User: A tryptophan next to the target's C terminus stands out in this site. The target is an Ig-like domain-containing protein from Micromonosporaceae, possibly just one domain of it.

Target: MRTTVKVLAASALATLGLAAAVGTPALASAPAPFCESGASQFYCDASSTGTTTWSITWYSGSVGTFTTAGSTLFAACPASNIGRPVRASYSYFDGSVTQYSGTTQFICRSGPWL

Starting minibinder: DEILVYNLKAKADDIDKIVDILRELEDEIGVDVDLIKEILEYGVENYKNSGPQLFETKTKNGRNLGIIVIFYEDDGKEYVKLRLKIQ

Co-folded model of the target and the binder:
Amino acid sequence: MRTTVKVLAASALATLGLAAAVGTPALASAPAPFCESGASQFYCDASSTGTTTWSITWYSGSVGTFTTAGSTLFAACPASNIGRPVRASYSYFDGSVTQYSGTTQFICRSGPWL
Amino acid sequence: DEILVYNLKAKADDIDKIVDILRELEDEIGVDVDLIKEILEYGVENYKNSGPQLFETKTKNGRNLGIIVIFYEDDGKEYVKLRLKIQ
């Protein structure tokens, strides 16, 4: 099954929220998650249905595994990861097979959400 | 199947700009814009700096609608970010 993600960016402040089509490289069986960080927190948004299993690799190399009932993960950045990269991927059972996403990388930010 | 994503930002005192954009898209994507307007109006007053607020529901056409909204302050100004995902 091919999943196409279209991202339409619109700005109410004449600021264009640039959103590229995600998932065009078929790095895995599912598109990489979209993640953002602010206020020493982050969220990731998967292109999954149902229960989603997340693999979060911290800057230290430690891997956290999380399960969410839906396609969104919201969590705190560890203090040791502020200003440093985090990598995220997910998997989910689509009713037939387990899909594994590509990986995205983002910076844990202590500043305001952007 | 096609996944649609919309990312919108406005000042917290100007959420009508977000609502106006969504009204133009309402028929195409089946989003309940009145529901989103209610979420935005409530959140401007009640969720300042509370981190992402997450809602999962359906479009009018029965597709899964994920809503992520963040009410935050930057450099003394209040903003709202809204992400809609339809799949």
């Amino acid at each position: 099954m091919r999943t196409t993600v279209k991202v339409l960016a619109a700005s109410a402040l004449a600021t264009l929220g640039l959103a590229a089509a995600v998932g065009t490289p078929a790095l895995a069986s599912a598109p990489a998650p979209f993640c953002e960080s602010g206020a020493s927190q982050f969220y990731c948004d998967a292109s999954s249905t149902g229960t989603t299993t997340w693999s979060i690799t911290w800057y230290s190399g430690s891997v956290g595994t999380f399960t969410t009932a839906g396609s969104t993960l919201f969590a705190a950045c560890p203090a040791s990861n502020i200003g440093r990269p985090v990598r995220a991927s997910y998997s989910y059972f689509d009713g037939s097979v387990t899909q594994y996403s590509g990986t995205t990388q983002f910076i844990c930010r202590s500043g305001p959400w952007l | 199947d096609e996944i649609l994503v919309y990312n919108l930002k406005a000042k917290a005192d100007d959420i009508d700009k977000i609502v106006d954009i969504l009204r133009e898209l309402e028929d195409e994507i089946g989003v309940d814009v009145d529901l989103i307007k209610e979420i935005l109006e409530y959140g401007v007053e009640n969720y300042k700096n509370s981190g992402p607020q997450l809602f999962e529901t359906k479009t009018k056409n029965g597709r899964n609608l994920g809503i992520i909204v963040i009410f935050y302050e930057d450099d003394g100004k209040e903003y709202v970010k809204l992400r809609l995902k339809i799949q």

How do they meet?

Expert: Binder Pro52, Ile70 and Tyr72 lie against that tryptophan, Trp113. Binder Lys81 pairs with target Glu36, and binder Arg83 and Lys85 with target Asp45. Every structure and verdict on binding here is computed, not measured.

User: What does the candidate Lys81Glu/Arg83Tyr do?

Expert: It is far less likely to bind, by the model, and cannot be placed reliably. Both strand 4 mutations remove salt bridges, and the glutamate may repel target Glu36. The start remains the running best.

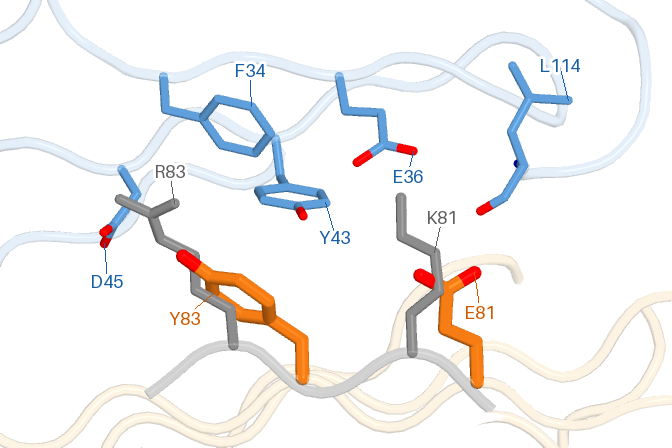
Lys81Glu/Arg83Tyr, with old side chains gray, new ones orange, and target Phe34, Glu36, Tyr43 and Asp45 blue. Only one of the repeated predictions is pictured each time, with dashes for its possible hydrogen bonds; the text follows the consensus of the predictions, so the two can differ.

User: And Leu4Lys/Val5Thr/Lys9Ile/Leu35Glu?

Expert: This set is expected to hurt, and its placement is uncertain. Of these strand 1 and helix 2 residues, only Lys9 even grazes the target beforehand, at Leu114, so contacts explain little.

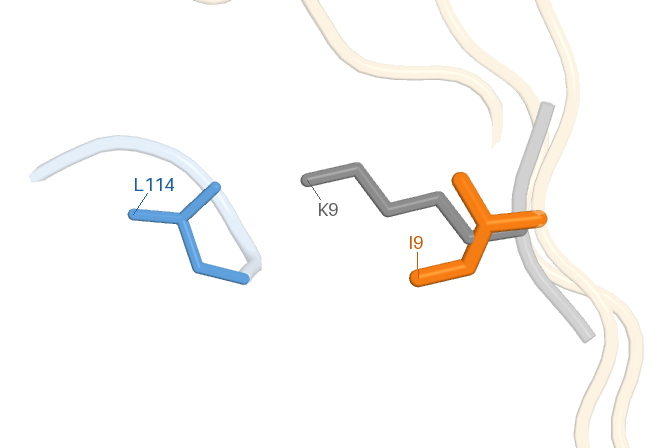
Lys9Ile beside target Leu114.

User: What about Leu54Arg, in strand 2?

Expert: It is expected to reduce affinity. Leucine rests against target Thr72, where a long, charged arginine may fit poorly, though no dependable pose confirms that.

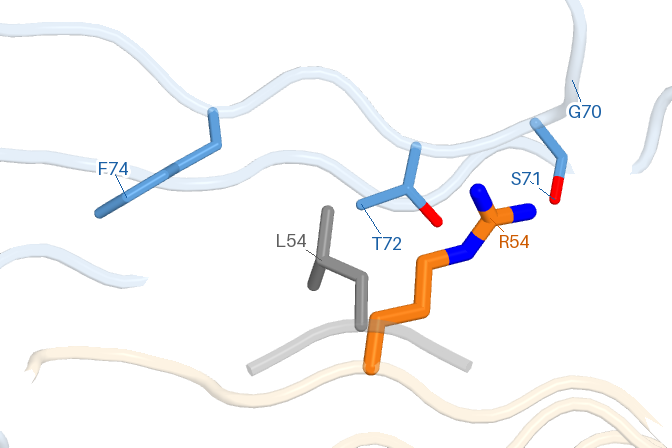
Leu54Arg with target Gly70, Ser71, Thr72 and Phe74.

User: How does Tyr6Val, in strand 1, fare?

Expert: It is expected to help and becomes the running best. Neither side chain holds a steady target contact, so the effect may be indirect: the binder shifts, bringing its Glu56 against target Gly70.

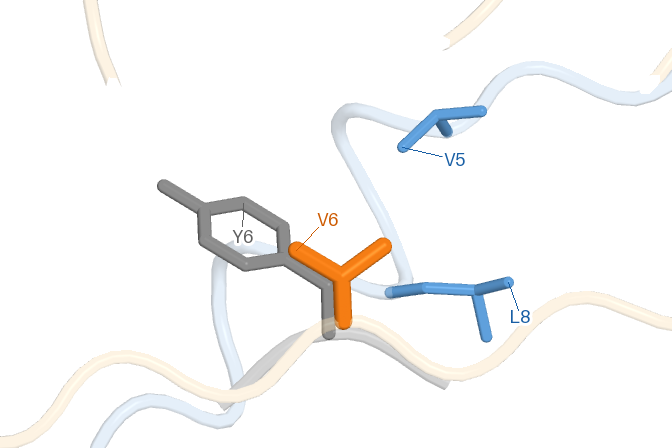
Tyr6Val with target Val5 and Leu8.

User: And Tyr72Trp, in strand 3?

Expert: This mutation is expected to enhance affinity and is carried forward. Like tyrosine, tryptophan lies against target Trp113, but it also hydrogen-bonds to that residue's backbone and reaches target Leu114. Its larger ring probably covers this hydrophobic tail better. As the pose shifts, binder Lys9 replaces Lys81 in packing against Leu114.

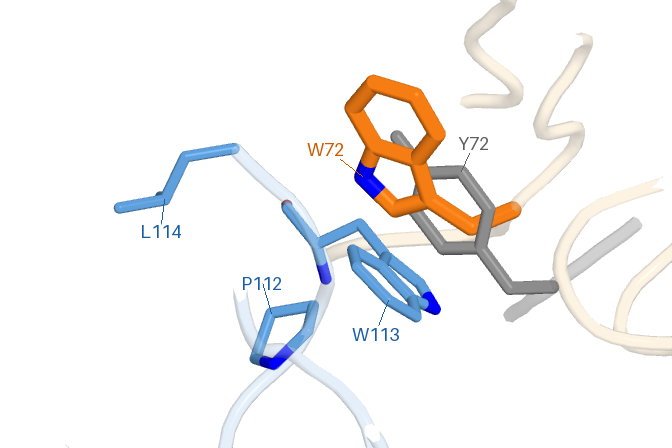
Tyr72Trp with target Pro112, Trp113 and Leu114.

User: What happens with Pro52Ala/Arg83Lys?

Expert: Binding becomes much less likely, by the model, with no trustworthy pose. In the running best, the loop proline nestles against target Tyr43, Phe74 and Trp113, while the arginine meets target Phe34, Tyr43 and Asp45. Alanine offers less surface and lysine lacks arginine's flat tip; either could matter.

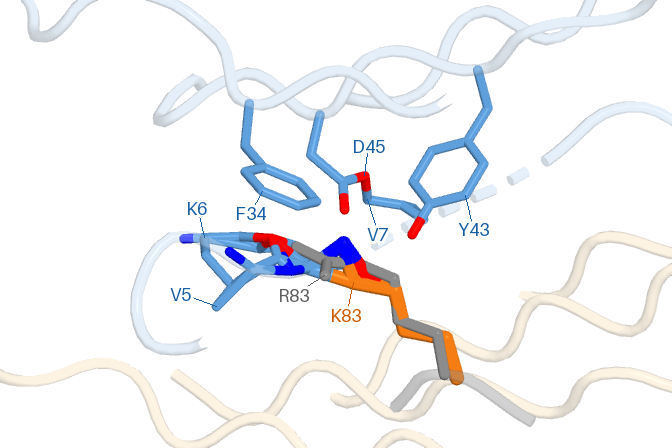
Arg83Lys with target Phe34, Tyr43 and Asp45.

User: How about Ile3Ala/Lys9Leu/Ala10Gly/Ile70Val?

Expert: These are expected to hurt badly, and the docking is unresolved. Binder Ile3 touches target Thr3, Val5 and Ser47 beforehand, and binder Ile70 touches target Tyr43 and Trp113. Trimming both may loosen the packing, and glycine may unsettle strand 1, but the effects cannot be separated.

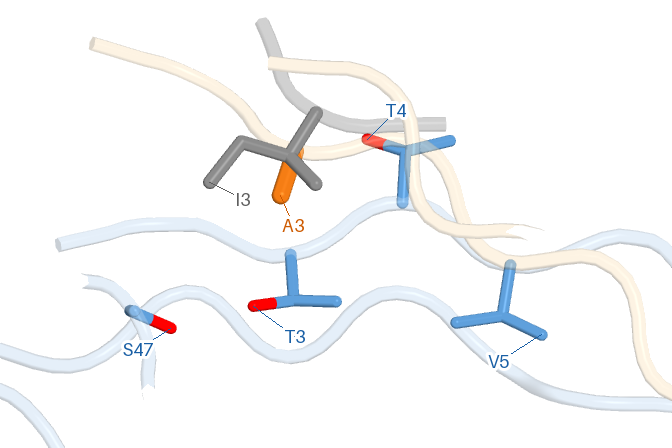
Ile3Ala with target Thr3, Thr4, Val5 and Ser47.

User: And the reversal, Val6Tyr?

Expert: Predicted binding is about unchanged, so valine stays. Tyrosine gives up a contact that valine by now makes with target Leu8, suggesting that contact is dispensable.

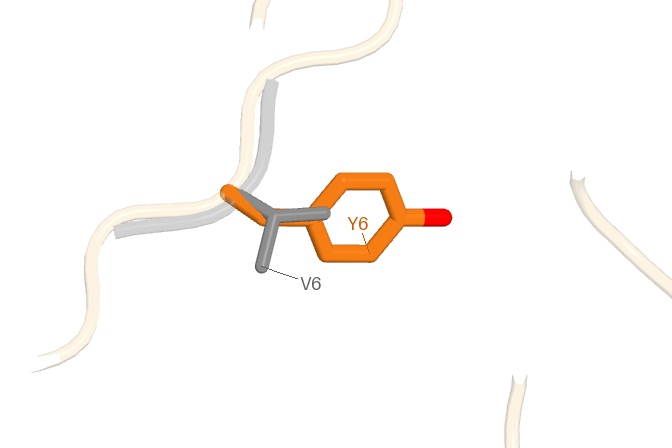
Val6Tyr, with the old binder laid onto the new pose and no target residue near enough to draw.

User: What does Gly66Lys do in strand 3?

Expert: It is expected neither to help nor to hurt, and is not kept. Glycine has no steady contact, whereas lysine forms a salt bridge with target Asp45 and hydrogen bonds with target Ser71 and Thr72. Losses elsewhere may offset these, as binder Ile3 leaves target Ser47 and binder Glu56 loses a hydrogen bond to target Ser71.

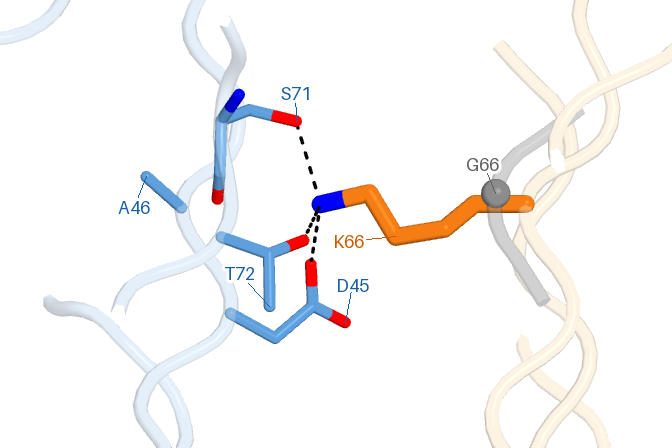
Gly66Lys with target Asp45, Ala46, Ser71 and Thr72.

User: And Val5Ala, in strand 1?

Expert: It is expected to reduce affinity sharply. Valine pairs its backbone with target Lys6 and Leu8 and leans on target Val7. Alanine keeps none of this, so this design may depend on holding the target's N-terminal stretch.

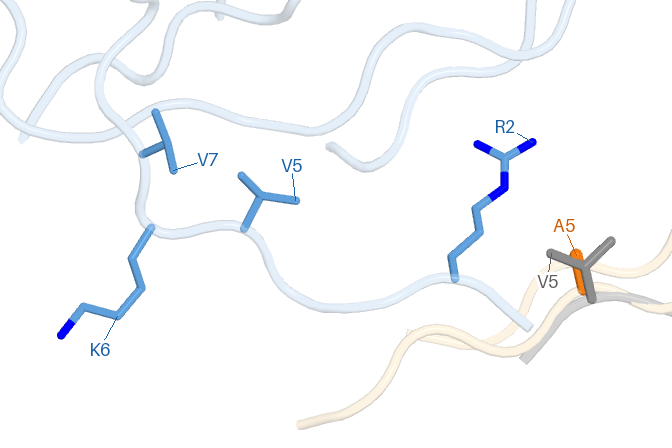
Val5Ala with target Arg2, Val5, Lys6 and Val7.

User: What about Val5Ala/Val6Tyr/Gly30Gln/Gly66Lys?

Expert: This candidate is more likely to bind, by the model, and becomes the running best. Binder positions 5 and 6 release the target's N-terminal stretch, while Lys66 engages target Asp45, Ser71 and Thr72. Binder Leu54 gains target Phe74, and binder Lys85 and Gln87 hydrogen-bond to target Ser47.

The shifted pose may make the N-terminal grip unnecessary, which would explain why alanine is now tolerated. No single mutation earns the credit: three are neutral or harmful alone, and Gln30, in a loop, has no steady target contact.

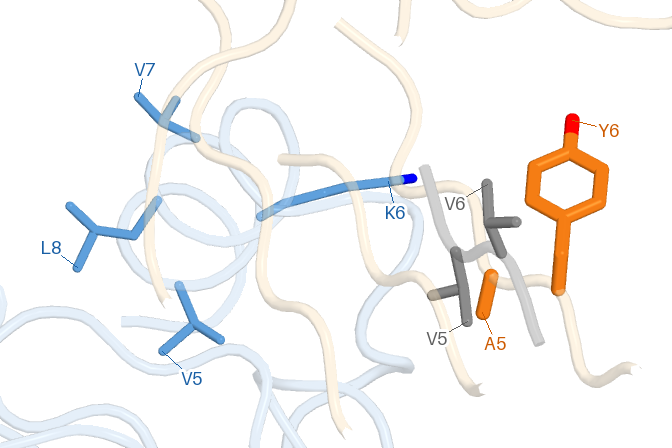
Val5Ala/Val6Tyr with target Val5, Lys6, Val7 and Leu8.

User: How does Asn7Ile/Lys9Trp/Pro52Phe/Lys66Leu fare?

Expert: It is expected to hurt greatly, and no reliable pose emerges. Leucine cannot reproduce Lys66's salt bridge or side-chain hydrogen bonds, and phenylalanine may crowd the target aromatics around binder Pro52. The strand 1 mutations, near target Phe34 and Leu114, could also contribute.

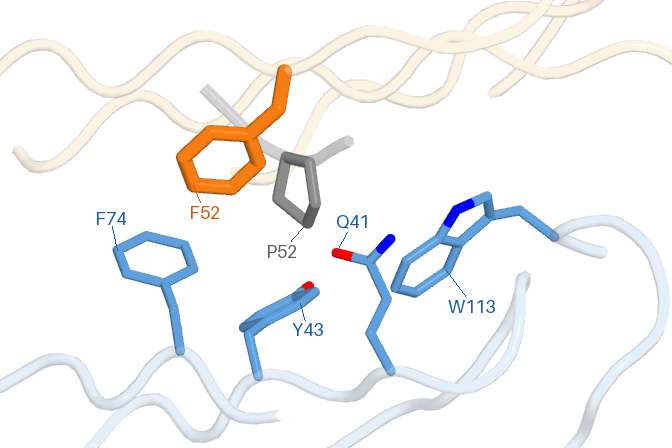
Pro52Phe, laid onto the earlier design's pose, with target Gln41, Tyr43, Phe74 and Trp113.

User: And Lys85Met, in strand 4?

Expert: The model makes binding less likely. Methionine still touches target Asp45 but loses lysine's salt bridge to it, along with hydrogen bonds to target Ala46 and Ser47. Since the side chains are similar in size, the charged tip is probably what counts.

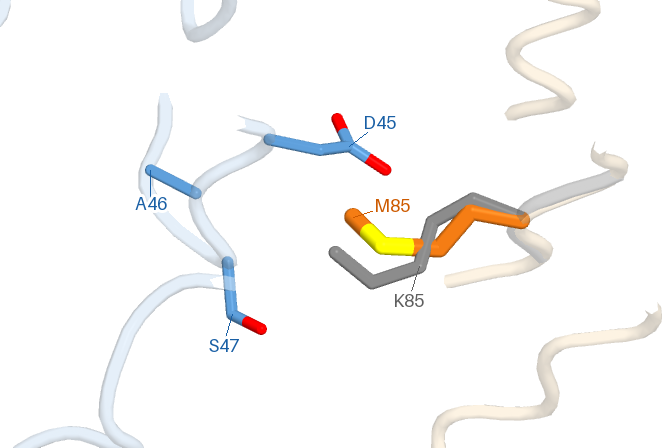
Lys85Met, with the old binder laid onto the new pose, beside target Asp45, Ala46 and Ser47.

User: What comes of Gly43Val/Phe71His?

Expert: The pair is expected to enhance affinity and joins the running best. Neither position, in helix 2 and strand 3 respectively, steadily touches the target before or after. Binder Arg83 gains packing against target Tyr43 and binder Ile68 leaves target Asp45, but the contacts do not clearly explain the gain.

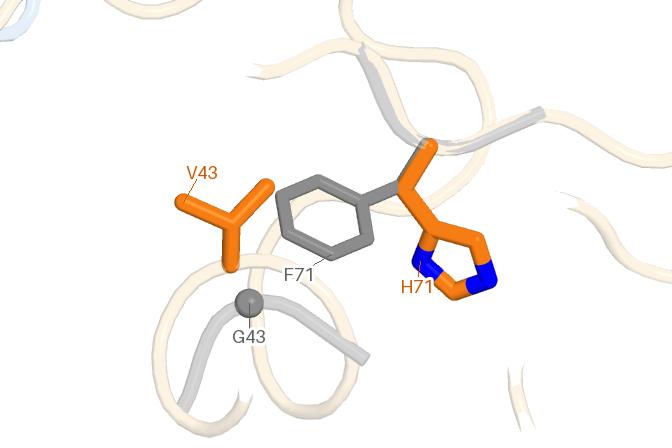
Gly43Val/Phe71His, with the old binder laid onto the new pose and no target residue near enough to draw.

User: And Ile70Trp, in strand 3?

Expert: A large reduction in affinity is expected. Tryptophan keeps isoleucine's contacts with target Tyr43 and Trp113 and adds target Glu36, but the pose moves. Binder Leu54 loses target Phe74, Lys66 its hydrogen bond to target Thr72, and Arg83 its packing against target Tyr43. The bulky ring seems to displace its neighbors.

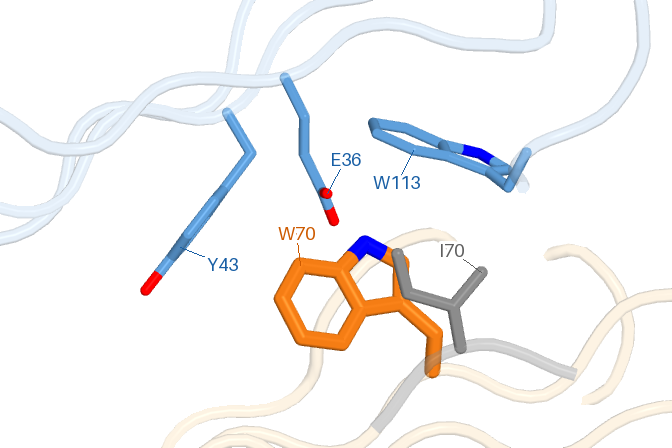
Ile70Trp with target Glu36, Tyr43 and Trp113.

User: What about Lys66Tyr/Ile70Lys/Lys81Arg/Arg83Gln?

Expert: By the model, it is far less likely to bind, and its position is uncertain. It removes two positive partners of target Asp45, puts a charge where isoleucine meets the target's aromatics, and reshapes the partner of target Glu36. Any of these could be costly.

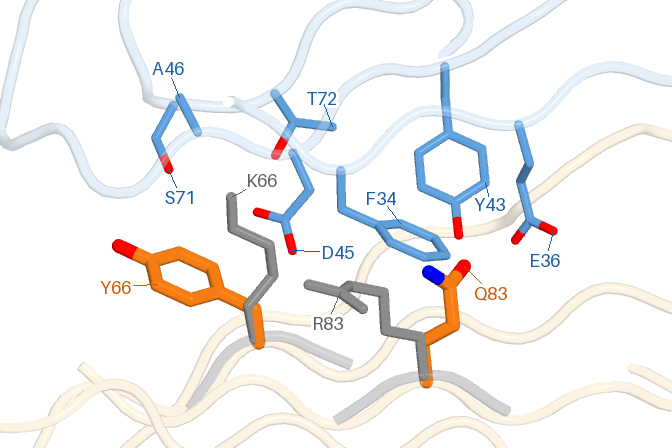
Lys66Tyr/Arg83Gln, laid onto the earlier design's pose, with target Phe34, Tyr43, Asp45, Ser71 and Thr72.

User: Which design is best overall?

Expert: The one carrying Val5Ala/Gly30Gln/Gly43Val/Gly66Lys/Phe71His/Tyr72Trp, with position 6 back to tyrosine. By the model, it is far more likely to bind than the start, and its interface is predicted with confidence.

Final design: DEILAYNLKAKADDIDKIVDILRELEDEIQVDVDLIKEILEYVVENYKNSGPQLFETKTKNGRNLKIIVIHWEDDGKEYVKLRLKIQ

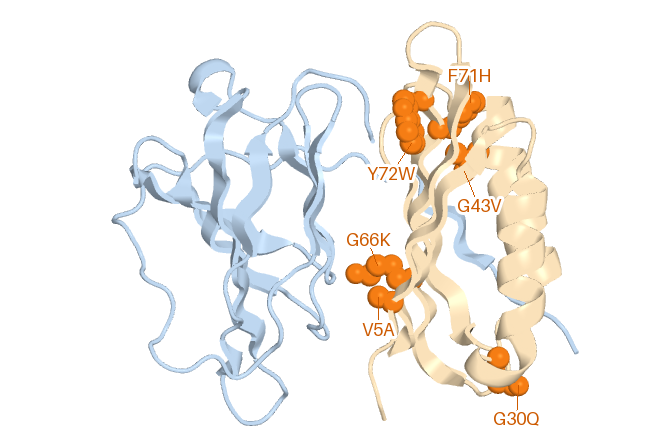
The final complex, with the target pale blue, the binder pale orange and side chains that differ from the start as orange spheres.

User: So what does this target want from a binder?

Expert: The predictions favor a sheet face that combines fitted hydrophobic side chains with positive charges. Binder Pro52, Leu54, Ile68 and Ile70 cover the aromatic patch of target Tyr43, Phe74 and Trp113, and tryptophan at binder position 72 holds the target's C terminus. Binder Lys66, Arg83 and Lys85 surround target Asp45, while binder Lys81 pairs with target Glu36.

Single mutations support Leu54, Ile70, Trp72 and Lys85. The case for Pro52, Lys81 and Arg83 rests on contacts and combined mutations, and Lys66 is neutral when added alone. The predictions disfavor arginine at 54, a bulky ring at 70, and removing the positive charges that face the target's acidic residues.